# Designing a minibinder against a YbjN domain-containing protein

The target is a YbjN domain-containing protein from the Terrabacteria group: MDEMQETVEHQRCIELSKYFREQGIPNKLIDGTDVFYICVGNVSWGEQEFYIDLNDSTCVSISTLLIVGTDDVPRETMLEACNRINQNRKWHKASLYEETHGVINLEVSVPIVSEGWEYISFVLVKTFMGGTEKAYHIARDVIEG

The starting binder is: MKTPFERMFDQFLEDYSLEEAEEMLRAYEQGQKQEAAILISRLAREHRLHPDISFAEAIEQFRELIEERR

A model of the two together, with the target as the first chain:
């Protein structure tokens, strides 16, 4: 059967989402996109959502937003928090989310390879999710000063 | 025909009640951003996909969609 309207990116998104479900990790596709999300409820601040993006045919990207500050926190303190995360976390590139204050974007990408890319992506995503608690507390330590 | 924000809102209500959506919006507006973390995350993702409107406009559209369902 000819699947004329699916891109390789969308096919990969569906495949990886299924792989995660087969490994016991519930997730949901964001309708009309090449992104699925995982909600984790066992972090110390409540729930955290992680977005796995297949929009780029060359890599798998994972991202999350850490809400660590209030409007009172100076921008330079938020930048220092990002720098401290970057210095201490191998798998979490930190930057400011500029559209609302007090928010740090964490992300990482891995190239898609011909064999084992689903497993490699799965391991990366689990490592990223598992380390996000430490990234959060690094940022909070800077903010609390 | 539904806009991307209407589709996002429908999916939001699959995960959270209308009352929970209202509580998150109120928390955001009061500066209690951790209590609105899911709302911020969902709107940030939608804004990244459709950057023709601002994040502030996305917040206003979310408010309008809540009012329509009340």

All structures and outcomes here are computed predictions, with nothing measured in the lab.

1. Applied to the starting binder, K33H/F55Y is predicted to weaken binding. In helix 3, K33 forms a salt bridge with target D71 and a hydrogen bond with target T100. The shorter, mostly neutral histidine loses both, though it still bonds to the target's H101 backbone. In helix 4, tyrosine keeps F55's packing against target E99 but not Y97 or T100. The starting binder remains the parent sequence.

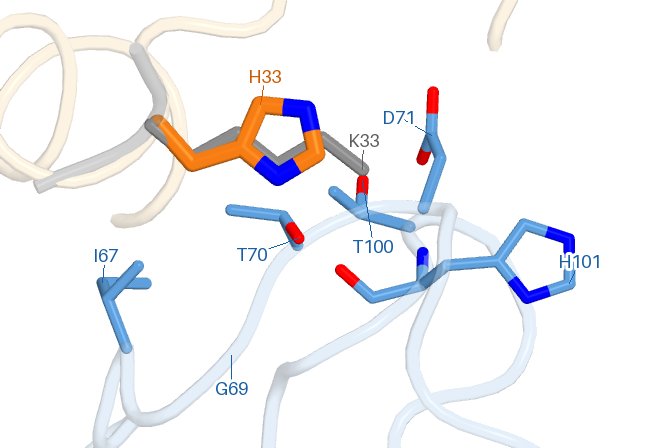
K33H is shown with the old side chain gray, the new one orange, and target residues, including D71, T100 and H101, blue. Throughout, dashed lines are the polar contacts of just the one model drawn; only those that persist from model to model count as bonds in the text.

2. For Y16R/I38E/H47D/R48E, predicted binding is sharply down. No reliable bound structure emerges, so only the old contacts offer clues. Binder I38 lies against target E47 and E49, and binder H47 against target E99. Acids placed there probably repel these glutamates.

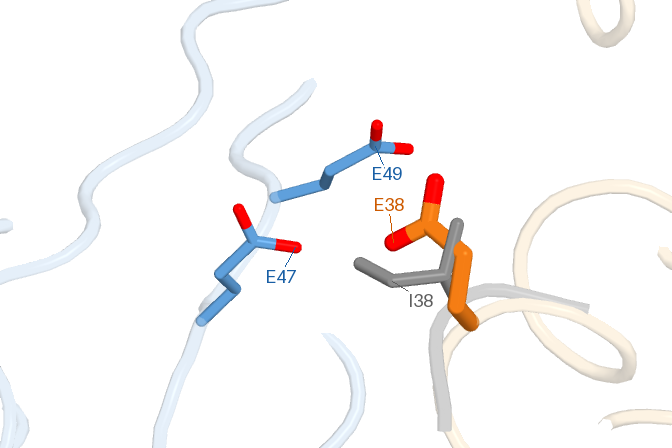
I38E is laid onto the parent's pose beside target E47 and E49.

3. I38N/R42K/R45E/H47Y is a large predicted regression from the parent sequence. In the parent's helix 3, R42 and R45 form salt bridges with target E49 and D53, respectively. Lysine keeps the first charge, while glutamate reverses the second. Repulsion is plausible, but the variant's placement is too uncertain to show it.

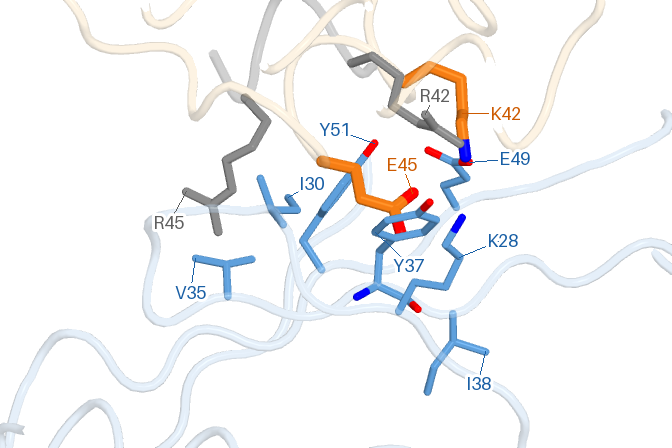
R45E and R42K are overlaid on the parent's pose near target Y37, E49 and Y51.

4. After R42F/R45I, modelled binding is reduced. Phenylalanine gives up R42's salt bridge to target E49 and packing against Y37, and only grazes target Y51. Isoleucine fits against target I30, V35 and Y51 but cannot pair with D53. The nonpolar contact apparently fails to repay the lost charge pairs.

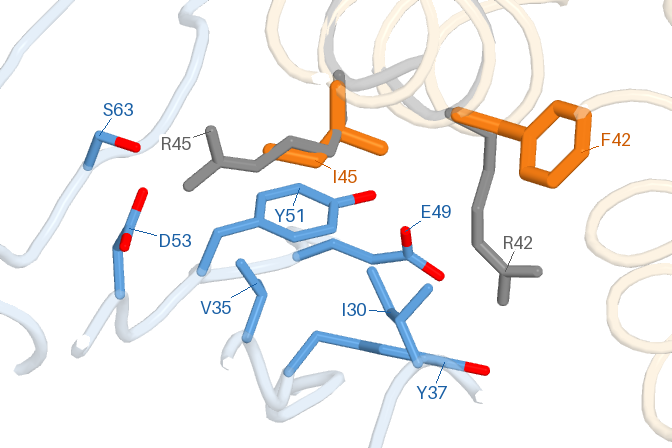
R45I and R42F appear with target I30, V35, Y37, E49, Y51 and D53.

5. Compared with the parent sequence, K33N/R48H/L49H/F55Y is predicted to bind far worse. Asparagine at 33 keeps only the bond to the target's H101 backbone, and Y55 packs only against target E99, echoing design 1. Binder H48 finds no lasting partner, while H49 trades leucine's packing against target T33 for glancing contacts.

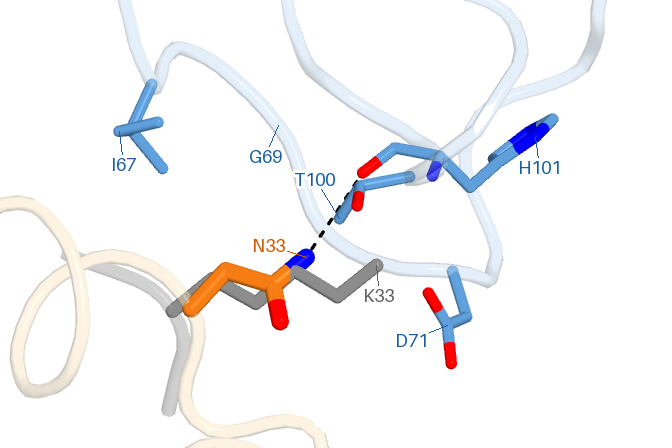
K33N appears with target D71, T100 and H101.

6. The binder is changed by Y16D/Q34A/L49N/F55L, and severe impairment of binding is predicted. The original side chains hydrogen-bond to target E47 (from Y16) and pack against target W45 (Q34), T33 (L49) and the Y97–T100 loop (F55). Each replacement is smaller or more polar, which may loosen several contacts together, though the new arrangement is unresolved.

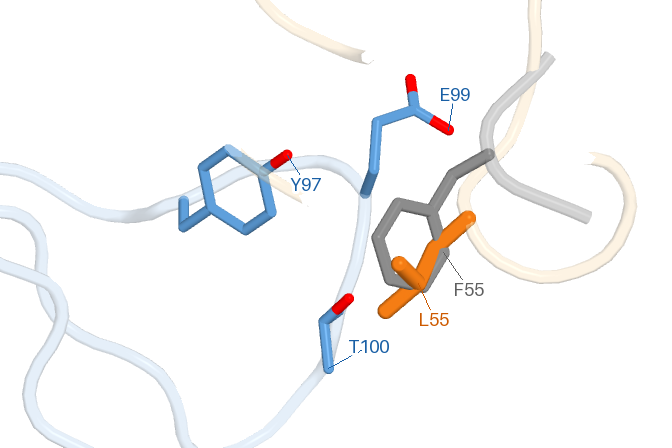
F55L appears with target Y97, E99 and T100.

7. R7E/D15L/Q34E/R48Y is expected to be very detrimental to binding. In helix 1, D15 pairs with target K28 and hydrogen-bonds to target Y37, and a leucine side chain can do neither. The other mutations make the binder more negative against an acidic target. Without a dependable structure, both explanations remain inferences.

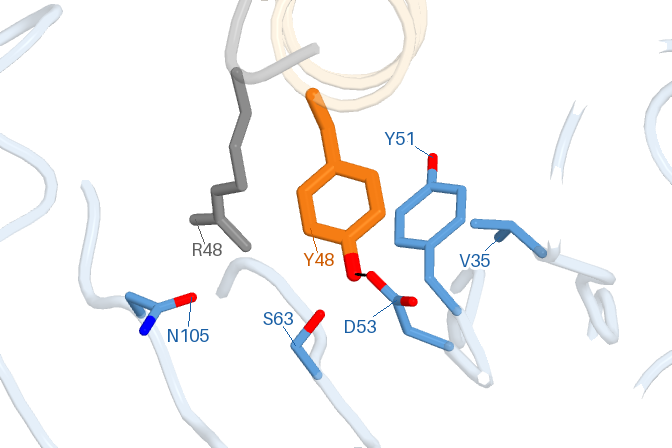
R48Y appears with target Y51, D53, S63 and N105.

8. For K33R/Q34R/I40G/S41L, computed binding drops steeply, and the binder cannot be placed with confidence. Arginine keeps K33's charge but may fit differently beside target D71. Larger residues could also crowd target W45 and Y51, where binder Q34 and S41 sit, and glycine may loosen helix 3.

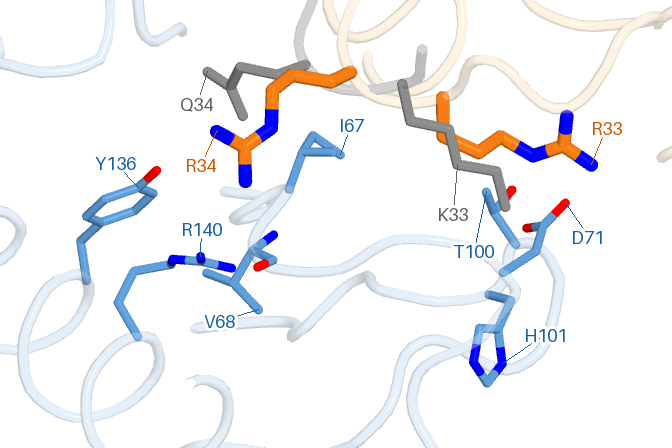
K33R and Q34R appear with target I67, D71, T100 and H101.

9. D15F/I38Y/R42K/F55L marks a large predicted step back from the parent sequence. It removes the acid that pairs with target K28 and puts a bulky ring where binder I38 meets target E47 and E49. The new contacts are uncertain, and the milder-looking R42K and F55L may contribute too.

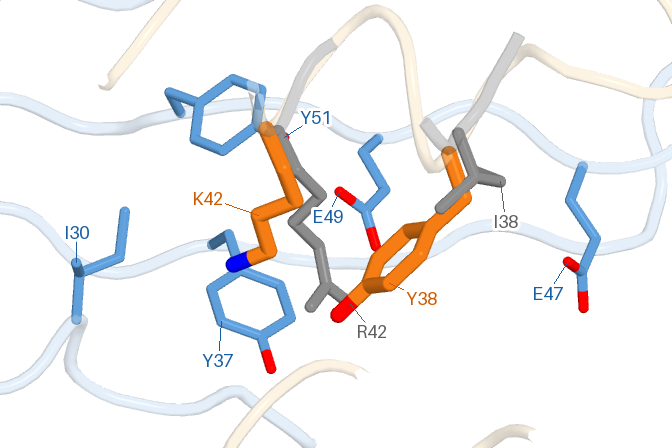
R42K and I38Y are laid onto the parent's pose near target Y37, E47 and E49.

10. After A44G/R45A, predicted binding is improved. Binder A44 rests against target Y97, whereas glycine only brushes Y97 and L65. Alanine at 45 keeps the packing against target Y51 but gives up arginine's contact with I30 and salt bridge to D53. Elsewhere, binder R48 gains a hydrogen bond to target N105, and binder Q11 one to the target's D31 backbone, although the latter also appears in unsuccessful designs. Smaller side chains may let helix 3 settle more comfortably against the target's strands, but neither mutation is tested alone. Both are carried forward in the new parent sequence.

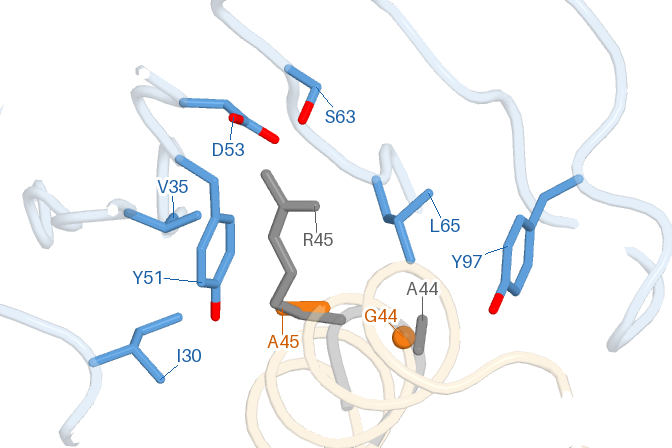
R45A and A44G appear with target I30, Y51, D53, L65 and Y97.

11. Against this new parent, A45K/R48P/L49R/F55L is predicted to bind far worse. Lysine gains hydrogen bonds to target S63 and N105, but proline removes R48's bond to target N105 and salt bridge to E107, and may distort helix 3. Binder R49 contacts target M4 in place of T33, and L55 only skims target Y97 and T100. Gains at one position can evidently accompany an overall loss.

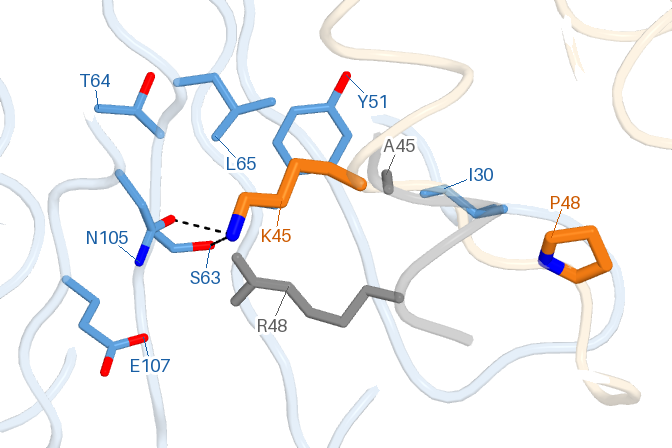
A45K and R48P appear with target Y51, S63, N105 and E107.

12. The mutations I38L/R42M/A45V/L49H bring a major predicted loss of binding, with no trustworthy bound arrangement. Methionine cannot reproduce R42's salt bridge with target E49. Valine adds bulk where alanine meets target Y51, and its branching generally suits helices less well, so either change could contribute.

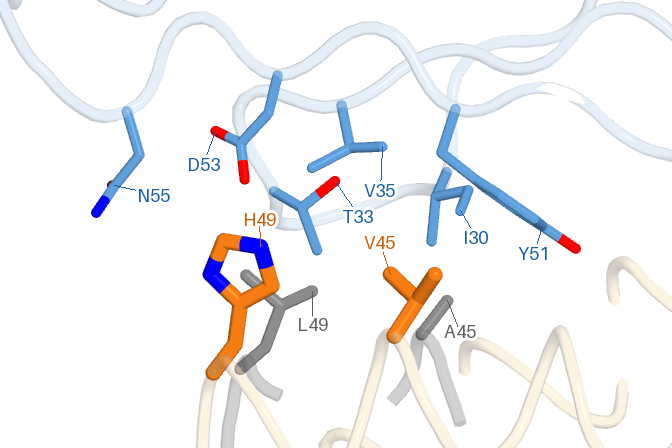
L49H and A45V appear with target I30, T33, Y51 and D53.

13. A45L/E46A/R48F/L49K is predicted to be detrimental to binding. Leucine at 45 reaches target I30 as well as Y51, and lysine at 49 swaps packing against target T33 for a salt bridge with D53. However, phenylalanine loses R48's polar links to target N105 and E107, and alanine loses E46's faint contact with target I30. The losses may outweigh the gains.

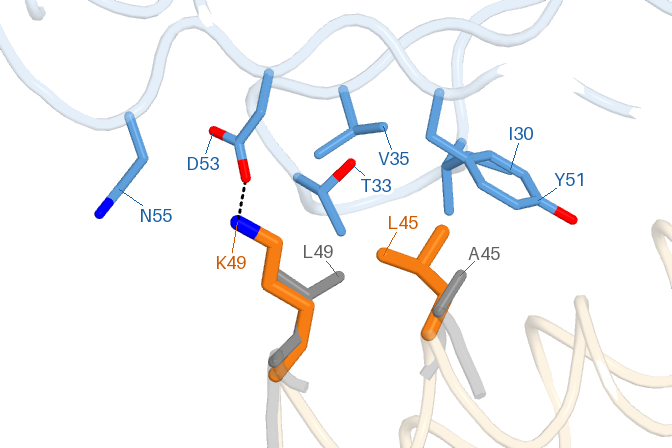
L49K and A45L appear with target I30, T33, Y51 and D53.

14. For R7H/Q11Y/D15K/S41M, modelled binding is far down, although each new side chain finds partners. Binder H7 bonds to the target's D31 backbone, and Y11 replaces glutamine's backbone bonds with packing against target I30 and Y37. Position 15 switches its salt bridge from target K28 to E47, and position 41 moves from target Y51 to Q48 and E49. Binder K33 and Q34 also lose hydrogen bonds, suggesting that the interface has shifted.

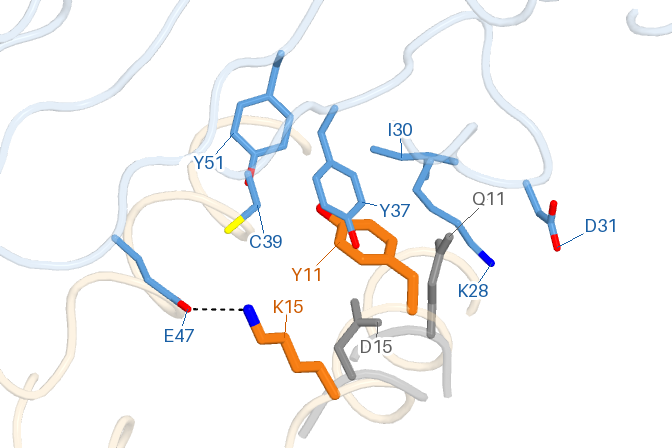
Q11Y and D15K appear with target K28, I30, Y37 and E47.

15. D15K/G44L falls far behind the parent sequence in predicted binding. Lysine puts a positive charge where aspartate pairs with target K28, and leucine adds bulk where glycine lies close to target L65 and Y97. Repulsion and crowding are reasonable guesses, as the modelled complex is unreliable.

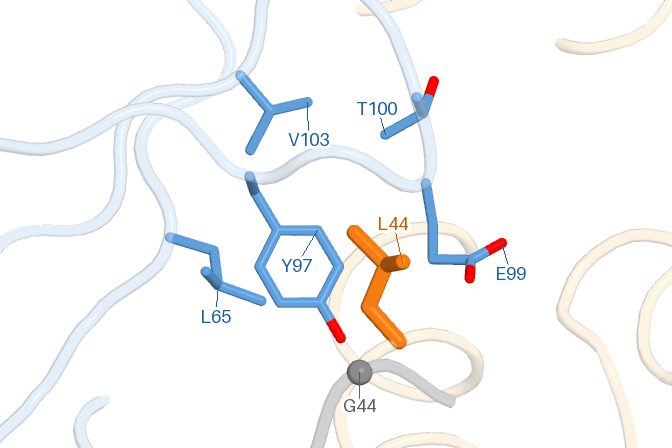
G44L appears with target L65, Y97, E99 and T100.

16. After Q11K/Q34D/A37L/H47R, expected binding is greatly reduced, and the binder's position is unclear. In the parent, Q11 and Q34 hydrogen-bond to the target backbone, and A37 sits against target I67. The charged replacements may not preserve those bonds, and leucine may be too large for alanine's place.

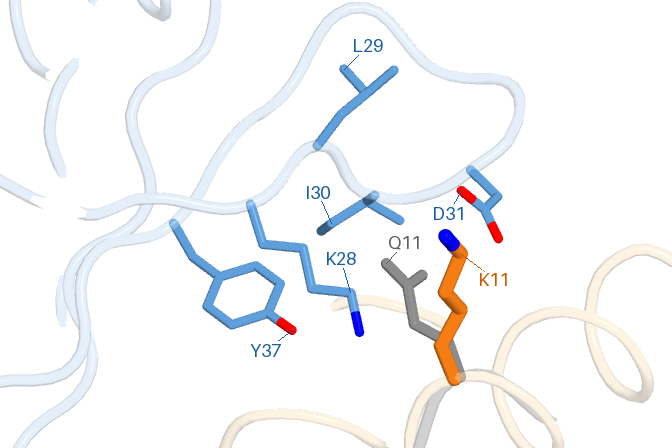
Q11K is overlaid on the parent's pose near target K28, L29, I30 and D31.

17. Relative to the parent sequence, A27R/E46Y/I53V/I66V is predicted to bind better. Binder E46 in helix 3 only grazes target I30, and its replacement makes no stable contact. Positions 27 (helix 2), 53 (a loop) and 66 (helix 4) have no consistent target partner before or after, so the contacts do not explain the gain. All four mutations are kept.

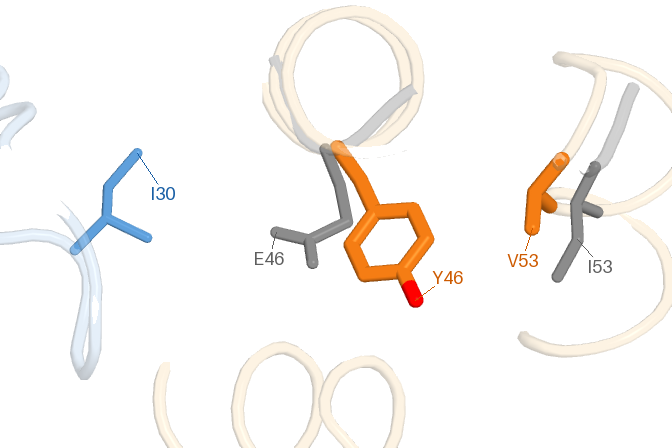
E46Y and I53V appear with target I30.

The best design overall is design 17, which carries A27R/A44G/R45A/E46Y/I53V/I66V and is predicted to bind far better than the start, with a confidently modelled interface: MKTPFERMFDQFLEDYSLEEAEEMLRRYEQGQKQEAAILISRLGAYHRLHPDVSFAEAIEQFRELVEERR

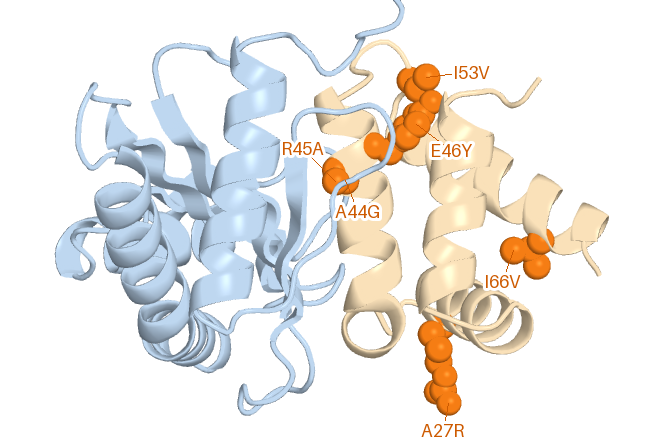
The final complex is shown with the target pale blue, the binder pale orange, and side chains that differ from the start as orange spheres.

The predictions favor a binder that lays helix 3 across the target's strands with compact or nonpolar side chains: A37 and I40 against target I67, S41 and A45 against target Y51, and L49 against target I30 and T33. Small residues at 44 and 45 are favored as a pair, even at the cost of a salt bridge. Binder I38, H47 and F55 add packing, the first against target E49 and the others against the loop around target E99.

Around this core, the favored designs keep complementary charges: binder D15 with target K28, binder K33 with target D71, and binder R42 with target E49. They also keep glutamines at 11 and 34 for the target's L29 and W45 backbone, and tyrosines at 16 and 28 to hydrogen-bond with target E47 and T100.

Because every design changes several residues, the preference at any single position is an inference. Taken together, the predictions argue against breaking those three charge pairs, placing acids at 38 or 47 beside target glutamates, enlarging positions 37, 41, 44 or 45, and putting proline in helix 3.